Mutating a nanobody against an Undibacter mobilis aryl-sulfate sulfotransferase

The target was an aryl-sulfate sulfotransferase from Undibacter mobilis, possibly just one domain of it. Its binding site was mostly helical, with nonpolar and aromatic side chains lying among charged ones. The binder was a 118-residue nanobody.

Target sequence: MNSAITKRSVLINGHKTSISLEDMFWHALKDIAAVQRVSATALLVQINQTRGATNLSSAVRQFVMAYYINLVSDLRKSLTPGARAA

Starting nanobody: QVQLQESGGGLVQAGGSLRLSCAASGYTISSFYKGWYRQAPGKEREFVAAILGEVVYVYADSVKGRFTISRDNAKNTVYLQMNSLKPEDTAVYYCAAFRYPSSLNSYWGQGTQVTVSS

The two are predicted to dock like this:
Amino acid sequence: MNSAITKRSVLINGHKTSISLEDMFWHALKDIAAVQRVSATALLVQINQTRGATNLSSAVRQFVMAYYINLVSDLRKSLTPGARAA
Amino acid sequence: QVQLQESGGGLVQAGGSLRLSCAASGYTISSFYKGWYRQAPGKEREFVAAILGEVVYVYADSVKGRFTISRDNAKNTVYLQMNSLKPEDTAVYYCAAFRYPSSLNSYWGQGTQVTVSS
Repeated sequence: MNSAITKRSVLINGHKTSISLEDMFWHALKDIAAVQRVSATALLVQINQTRGATNLSSAVRQFVMAYYINLVSDLRKSLTPGARAA
Repeated sequence: QVQLQESGGGLVQAGGSLRLSCAASGYTISSFYKGWYRQAPGKEREFVAAILGEVVYVYADSVKGRFTISRDNAKNTVYLQMNSLKPEDTAVYYCAAFRYPSSLNSYWGQGTQVTVSS
């Protein structure tokens, strides 16, 4: 896993744009997309639509961090197969 | 159909080590997050460790530095190396495969007993 920032070309809504991400964040984005059963491009489109004033690379890092924070919180709850929600 | 089978449990003295294995069948291990949970008598099932992709590994505070989760994708198997075992680690250990949110998208093994004597 390369810790240096890598510039990548991606296609968002028919337009090529550039993102600069460490391999860690790029691979995390692809892992999230795979488990959600969507393409990495589809996930980038979603992030781009909600980023507001944040540049795309920063928005991706923030998305990845927030995703794993929420996932870890979910995992730390007790889980029982077949437990009724009420 | 995802099926998970744990192995490697047993009786061990405090300070000892065990390695648990979880063999998965039904589809590739990479399409799910993988983890270990445990349940002691009279307690709720609690999180132990998880692999959340290539780059994210998470541990419960009570096991950090003593337990290591790992995987072998070629064997479709997840491992939990448990070192410096304490009586408080006594529980049935369950392998889990899940997506987010895990309450709606999880598969579980039958469990393997780990007993740590003082």

All structures and binding effects here were computed, and none was measured. Residues are numbered sequentially along each chain, not by an antibody scheme. Every mutation was in the nanobody, and each design was built on and compared with the best so far, called the working design.

1. Tyr33→Phe in CDR1, Leu52→Gly in CDR2 and Pro101→Leu in CDR3 came first. Tyr33 had packed against target Val35, Tyr67 and Leu71 and hydrogen-bonded to Tyr67. Leu52 had rested on target Tyr68, Leu71 and Leu75, while Pro101 grazed target Asp74. The design was expected to be a much weaker binder and was dropped. It had no reliable pose, but losing both a hydroxyl and leucine's nonpolar bulk could plausibly have undermined the interface.

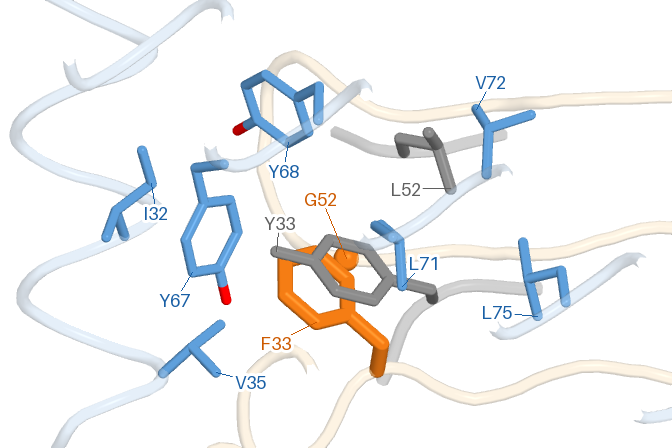
Tyr33→Phe and Leu52→Gly near target Val35, Tyr67, Tyr68, Leu71 and Leu75, with old side chains gray, new ones orange and target residues blue. Dashes in these pictures mark polar contacts in a single prediction; only those that persist from model to model count as bonds in the text.

2. Ser31→Thr changed a CDR1 residue that only brushed target Val35. Predicted binding was about the same, so the starting design stayed. Threonine was equally peripheral, its extra methyl apparently finding nothing to pack against.

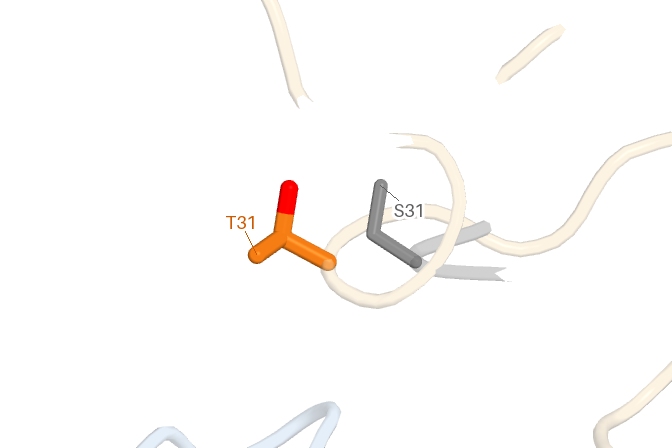
Ser31→Thr, with no target residue close enough to draw.

3. Glu54→Lys in CDR2 was combined with Arg99→Tyr and Pro101→Phe in CDR3. Glu54 had hydrogen-bonded through its backbone to target Asp31, despite their like charges. Arg99 had packed on target Val35 near the similarly positive Arg37, and Pro101 had little contact. A weaker binder was expected, and the mutations were discarded. Removing the like-charge pairs did not suffice, and the uncertain pose left the cause open.

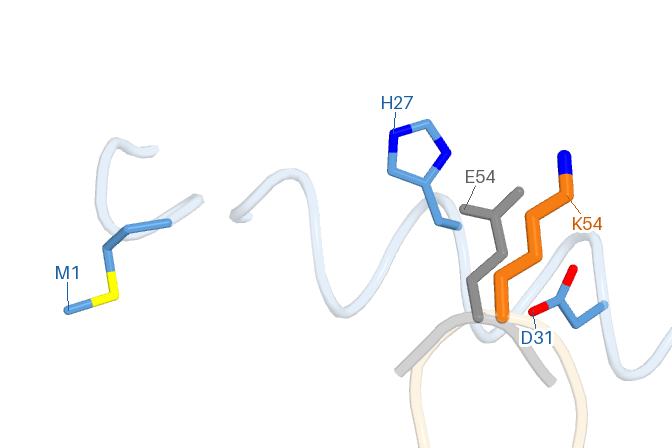
Glu54→Lys beside target Met1, His27 and Asp31.

4. Gly53→Leu in CDR2 came with Tyr100→Glu and Ser103→Gly in CDR3. Tyr100 had lain against target Asn70, Leu71 and Asp74, Gly53 had skimmed target Asp31, and Ser103 had no steady contact. This design was expected to bind more weakly and was set aside. No dependable pose emerged, though swapping a ring for a negative charge beside Asp74 may have hurt.

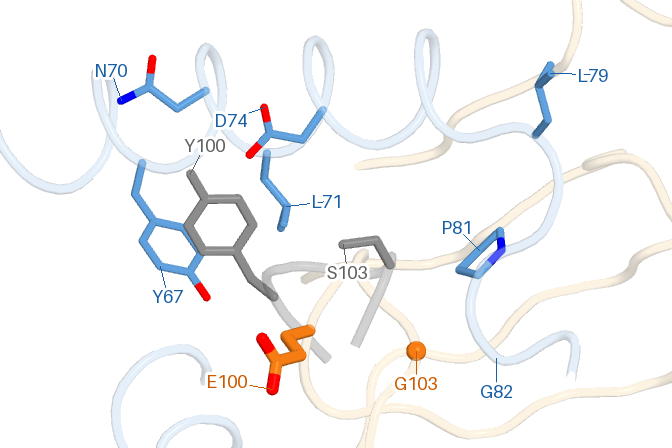
Tyr100→Glu and Ser103→Gly near target Tyr67, Asn70, Leu71 and Asp74.

5. Glu54→Tyr replaced the acid next to target Asp31. The prediction was essentially unchanged, as was the working design. Tyrosine hardly reached Asp31, and the backbone bond vanished. As the pose shifted, nanobody Tyr100 gained hydrogen bonds while Ser102 lost its own, so the changes may have cancelled.

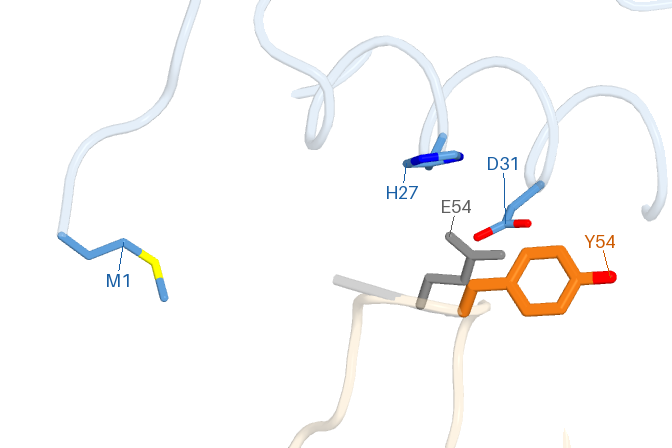
Glu54→Tyr beside target Met1, His27 and Asp31.

6. Ala50→Tyr in CDR2 joined Tyr100→Arg and Pro101→Gly. Ala50 had just reached target Leu75, while Tyr100, and marginally Pro101, had met target Asp74. The result was expected to be a comparable binder and was not kept. Tyr50 packed on Leu75, and Arg100 formed a salt bridge with Asp74. However, the pose moved and nanobody Leu52, Val55 and Val58 lost some packing, perhaps offsetting those gains.

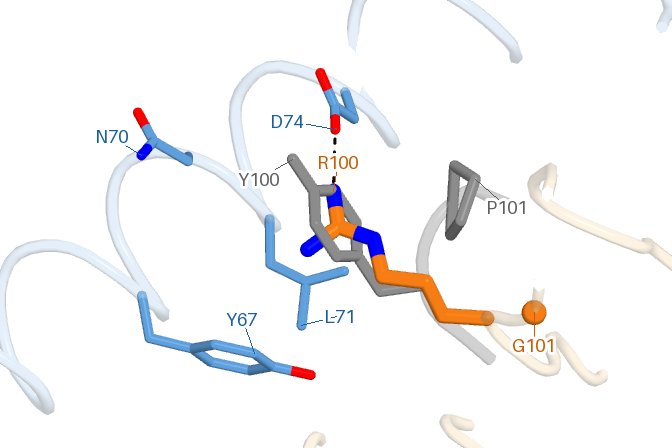
Tyr100→Arg and Pro101→Gly near target Tyr67, Asn70, Leu71 and Asp74.

7. Ser102→His altered a CDR3 residue that had hydrogen-bonded to target Asp74 through both backbone and side chain. Expected binding held level, and the mutation was left behind. Histidine made no lasting contact, but nanobody Tyr100 picked up bonds to target Asn70 and Asp74, which probably compensated.

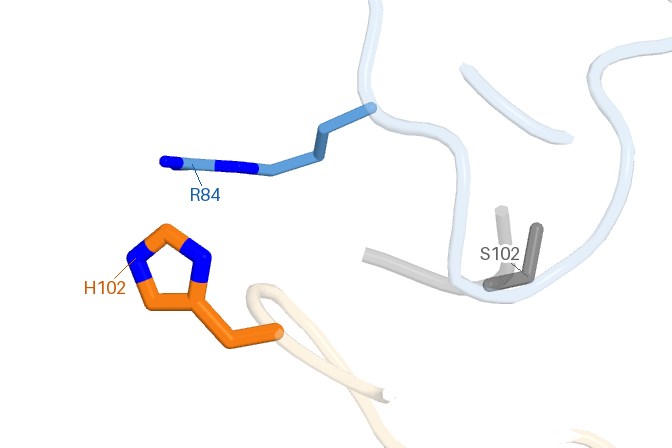
Ser102→His near target Arg84, with the old binder laid onto the new pose.

8. Tyr33→His changed the ring lying against target Val35, Tyr67 and Leu71. This was expected to be a stronger binder and became the working design. Histidine preserved that packing and the hydrogen bond to Tyr67. In a shifted pose, nanobody Asp61 formed a salt bridge with target Arg76, and Arg99 bonded to the backbone of target Val35. The smaller polar ring may have let the whole nanobody seat better.

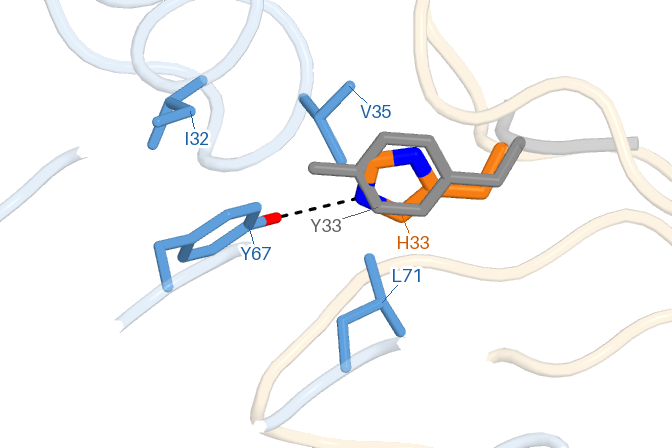
Tyr33→His among target Ile32, Val35, Tyr67 and Leu71.

9. Arg99→Ser, Tyr100→Leu and Ser106→Leu all fell in CDR3. Arg99 had packed on target Val35 and Arg37, Tyr100 had packed and hydrogen-bonded along target Tyr67, Asn70 and Asp74, and Ser106 had grazed target Arg84. The expectation was a weaker binder, so none was retained. Ser99 scarcely reached its partners, Leu100 packed on target Leu71 and Pro81 without hydrogen bonds, and Leu106 had no steady contact. Shrinking positions 99 and 100 likely cost too much interface.

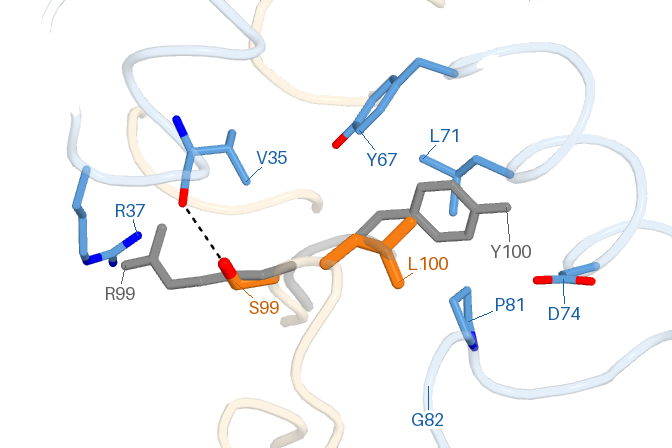
Tyr100→Leu and Arg99→Ser near target Val35, Arg37, Tyr67, Leu71 and Asp74.

10. Ser31→Phe enlarged a residue lightly touching target Ala34 and Val35. The design was expected to be neither a stronger nor a weaker binder and was not adopted. The ring packed on target Ala34 and Arg37, but these peripheral contacts apparently added little.

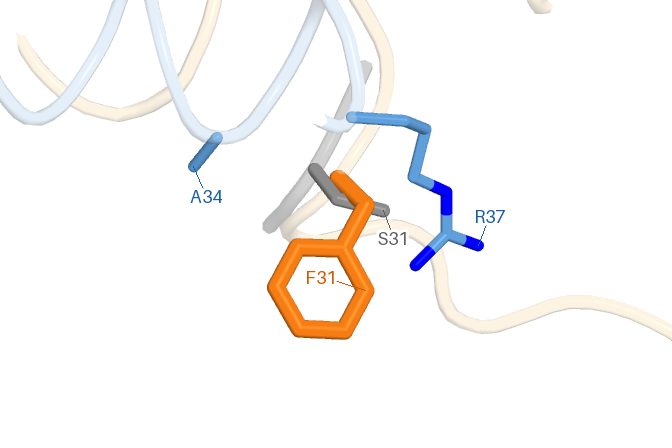
Ser31→Phe beside target Ala34 and Arg37.

11. Ser31→Phe returned alongside Pro101→Ser and Ser106→Arg. The old residues had only brushed the target, near Ala34, Gln36 and Arg84 respectively. A stronger binder was expected, and all three were carried forward. The pose shifted, with Phe31 on target Ala34, Ser101 against target Asp74 and Arg106 salt-bridged to that same acid. Since Phe31 alone had been neutral, the CDR3 pair probably mattered, though their shares could not be separated.

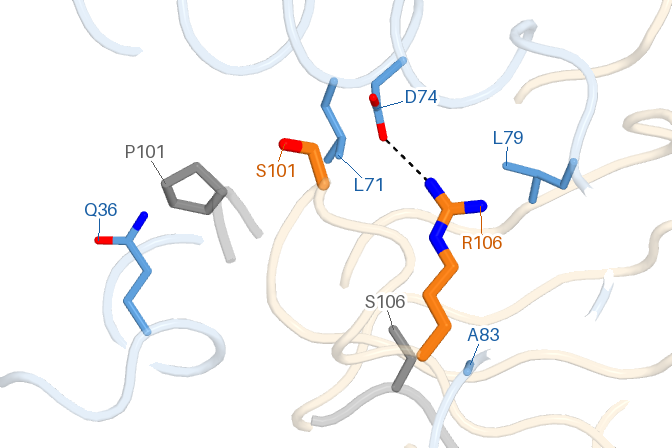
Ser106→Arg and Pro101→Ser near target Gln36, Leu71, Asp74 and Leu79.

12. Gly53→Ile was tried with Phe98→Tyr and Leu104→Lys in CDR3. Phe98 had packed on target Leu71 and Leu75, Gly53 had skimmed target Asp31 and Val35, and Leu104 had grazed target Arg84. The design was expected to be a far weaker binder and was abandoned. Its pose was unreliable, but a hydroxyl among leucines or crowding at position 53 could have been responsible.

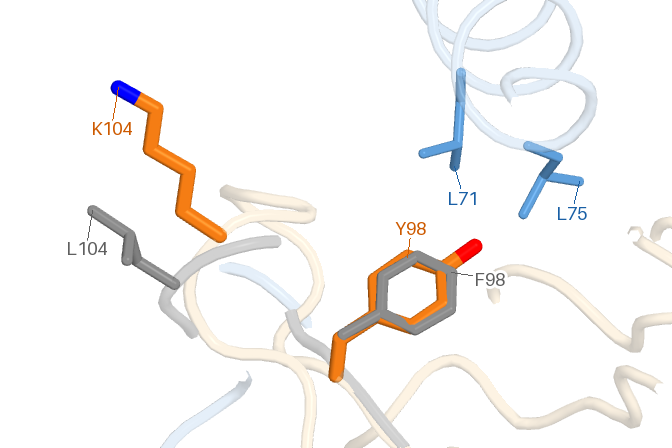
Phe98→Tyr and Leu104→Lys with target Leu71 and Leu75, the variant laid onto the earlier pose.

13. Phe31→Tyr and Arg99→Ser accompanied Tyr59→Pro in CDR2. Phe31 had rested on target Ala34, Arg99 on target Val35 and Arg37, and the Tyr59 backbone had bonded to target Arg76. Predicted binding fell sharply, and the working design stood. No trustworthy pose was found. Proline may have distorted the backbone, and serine would again have given up arginine's reach.

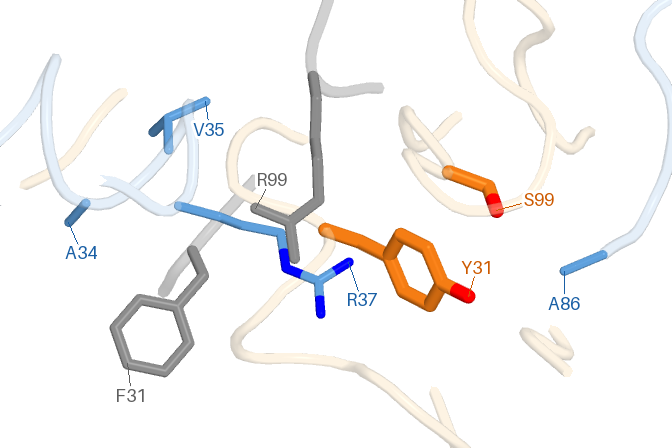
Arg99→Ser and Phe31→Tyr near target Ala34, Val35 and Arg37, the variant laid onto the earlier pose.

14. Glu54→Ser and Val55→Phe in CDR2 were combined with Phe98→Ile. Glu54 and Val55 had both contacted target Asp31, and Phe98 had lain on target Leu71 and Leu75. Expected to be a stronger binder, this became the working design. Ser54 kept the backbone bond to Asp31 and added a side-chain one, Phe55 spread over target Met24, His27 and Ala28, and Ile98 retained Leu75. Nanobody Tyr100 gained contacts, while Arg106 lost its salt bridge. A neutral partner for the acid and broader packing probably helped, though no mutation was isolated.

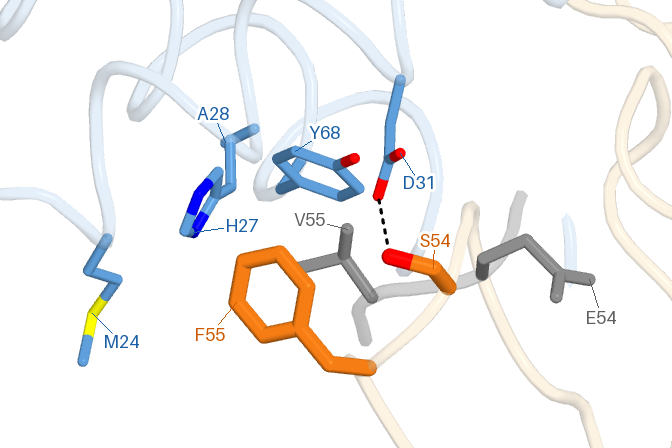
Val55→Phe and Glu54→Ser near target Met24, His27, Ala28 and Asp31.

15. Leu52→Phe and Val58→Lys in CDR2 came with Tyr100→Arg. Leu52 had packed on target Tyr68, Leu71 and Leu75, Val58 on target Val72, and Tyr100 along the stretch from target Tyr67 to Asp74. A much weaker binder was expected, and the set was dropped. The pose was uncertain. Arg100 had been tolerated in design 6, albeit with different neighbors, so extra bulk at 52 or charge against Val72 seemed likelier causes.

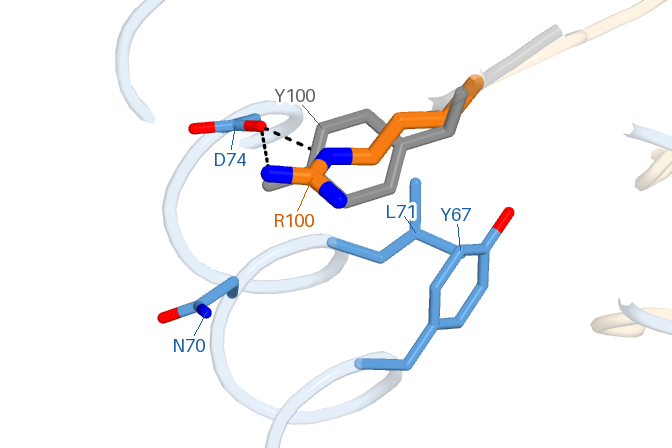
Tyr100→Arg near target Tyr67, Asn70, Leu71 and Asp74.

16. Tyr100→Phe removed the hydroxyl from a side chain hydrogen-bonded to target Asn70 and Asp74. Expected binding stayed about the same, and tyrosine was retained. Phenylalanine lost those bonds but kept its backbone bond to target Tyr67 and its packing on Tyr67, Asn70 and Leu71. Nanobody Arg106 also gained a bond to the Asp74 backbone. The hydroxyl therefore appeared dispensable.

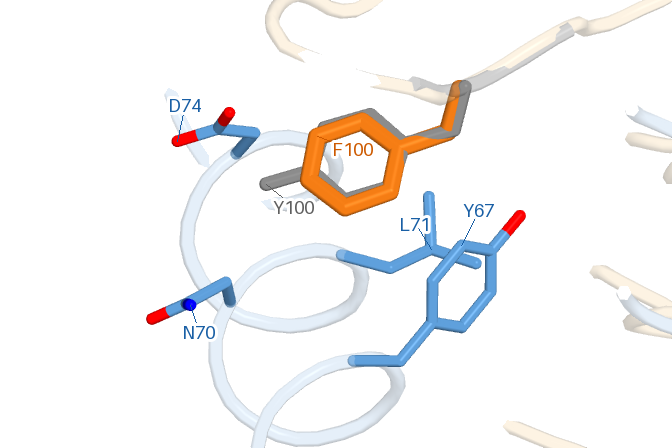
Tyr100→Phe near target Tyr67, Asn70, Leu71 and Asp74.

Design 14 was the best overall, carrying Ser31→Phe, Tyr33→His, Glu54→Ser, Val55→Phe, Phe98→Ile, Pro101→Ser and Ser106→Arg. Its interface was confidently modelled, and it was expected to be a much stronger binder than the start.

Final nanobody: QVQLQESGGGLVQAGGSLRLSCAASGYTISFFHKGWYRQAPGKEREFVAAILGSFVYVYADSVKGRFTISRDNAKNTVYLQMNSLKPEDTAVYYCAAIRYSSSLNRYWGQGTQVTVSS

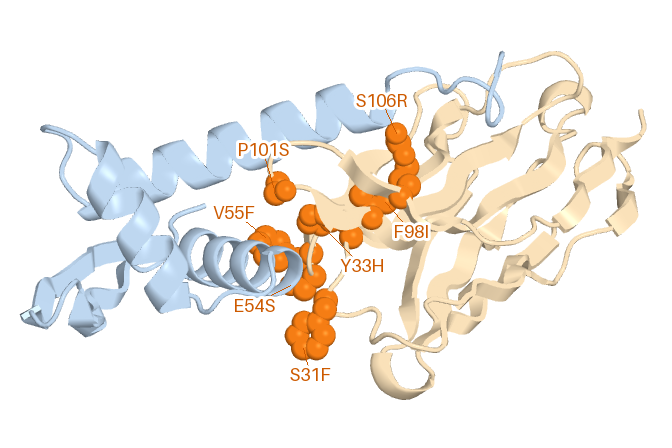
The final complex, with the target pale blue, the binder pale orange and side chains that differ from the start as orange spheres.

The predictions favored nonpolar cover for target Tyr68, Leu71, Val72 and Leu75, supplied by nanobody Phe47, Leu52, Val56, Val58 and Ile98, with framework Tyr37 and Trp108 on target Leu79. Around this core they favored histidine at 33, packing on and bonding to target Tyr67, and a long arginine at 99 over target Val35. Position 100 accepted either aromatic ring tried, and arginine in one setting. A small hydrogen-bonding residue at 54 and a ring at 55 together suited the helix bearing target Asp31, while Ser101 and Arg106 arrived in another favorable combination.

The predictions disfavored designs that resized Leu52, enlarged Gly53, replaced Arg99, put proline at 59, placed an acid near target Asp74, or brought polar groups onto the nonpolar patch at 58 or 98. Each of those warnings came from combined mutations, so they are grounds for caution about a position rather than proof against any one substitution.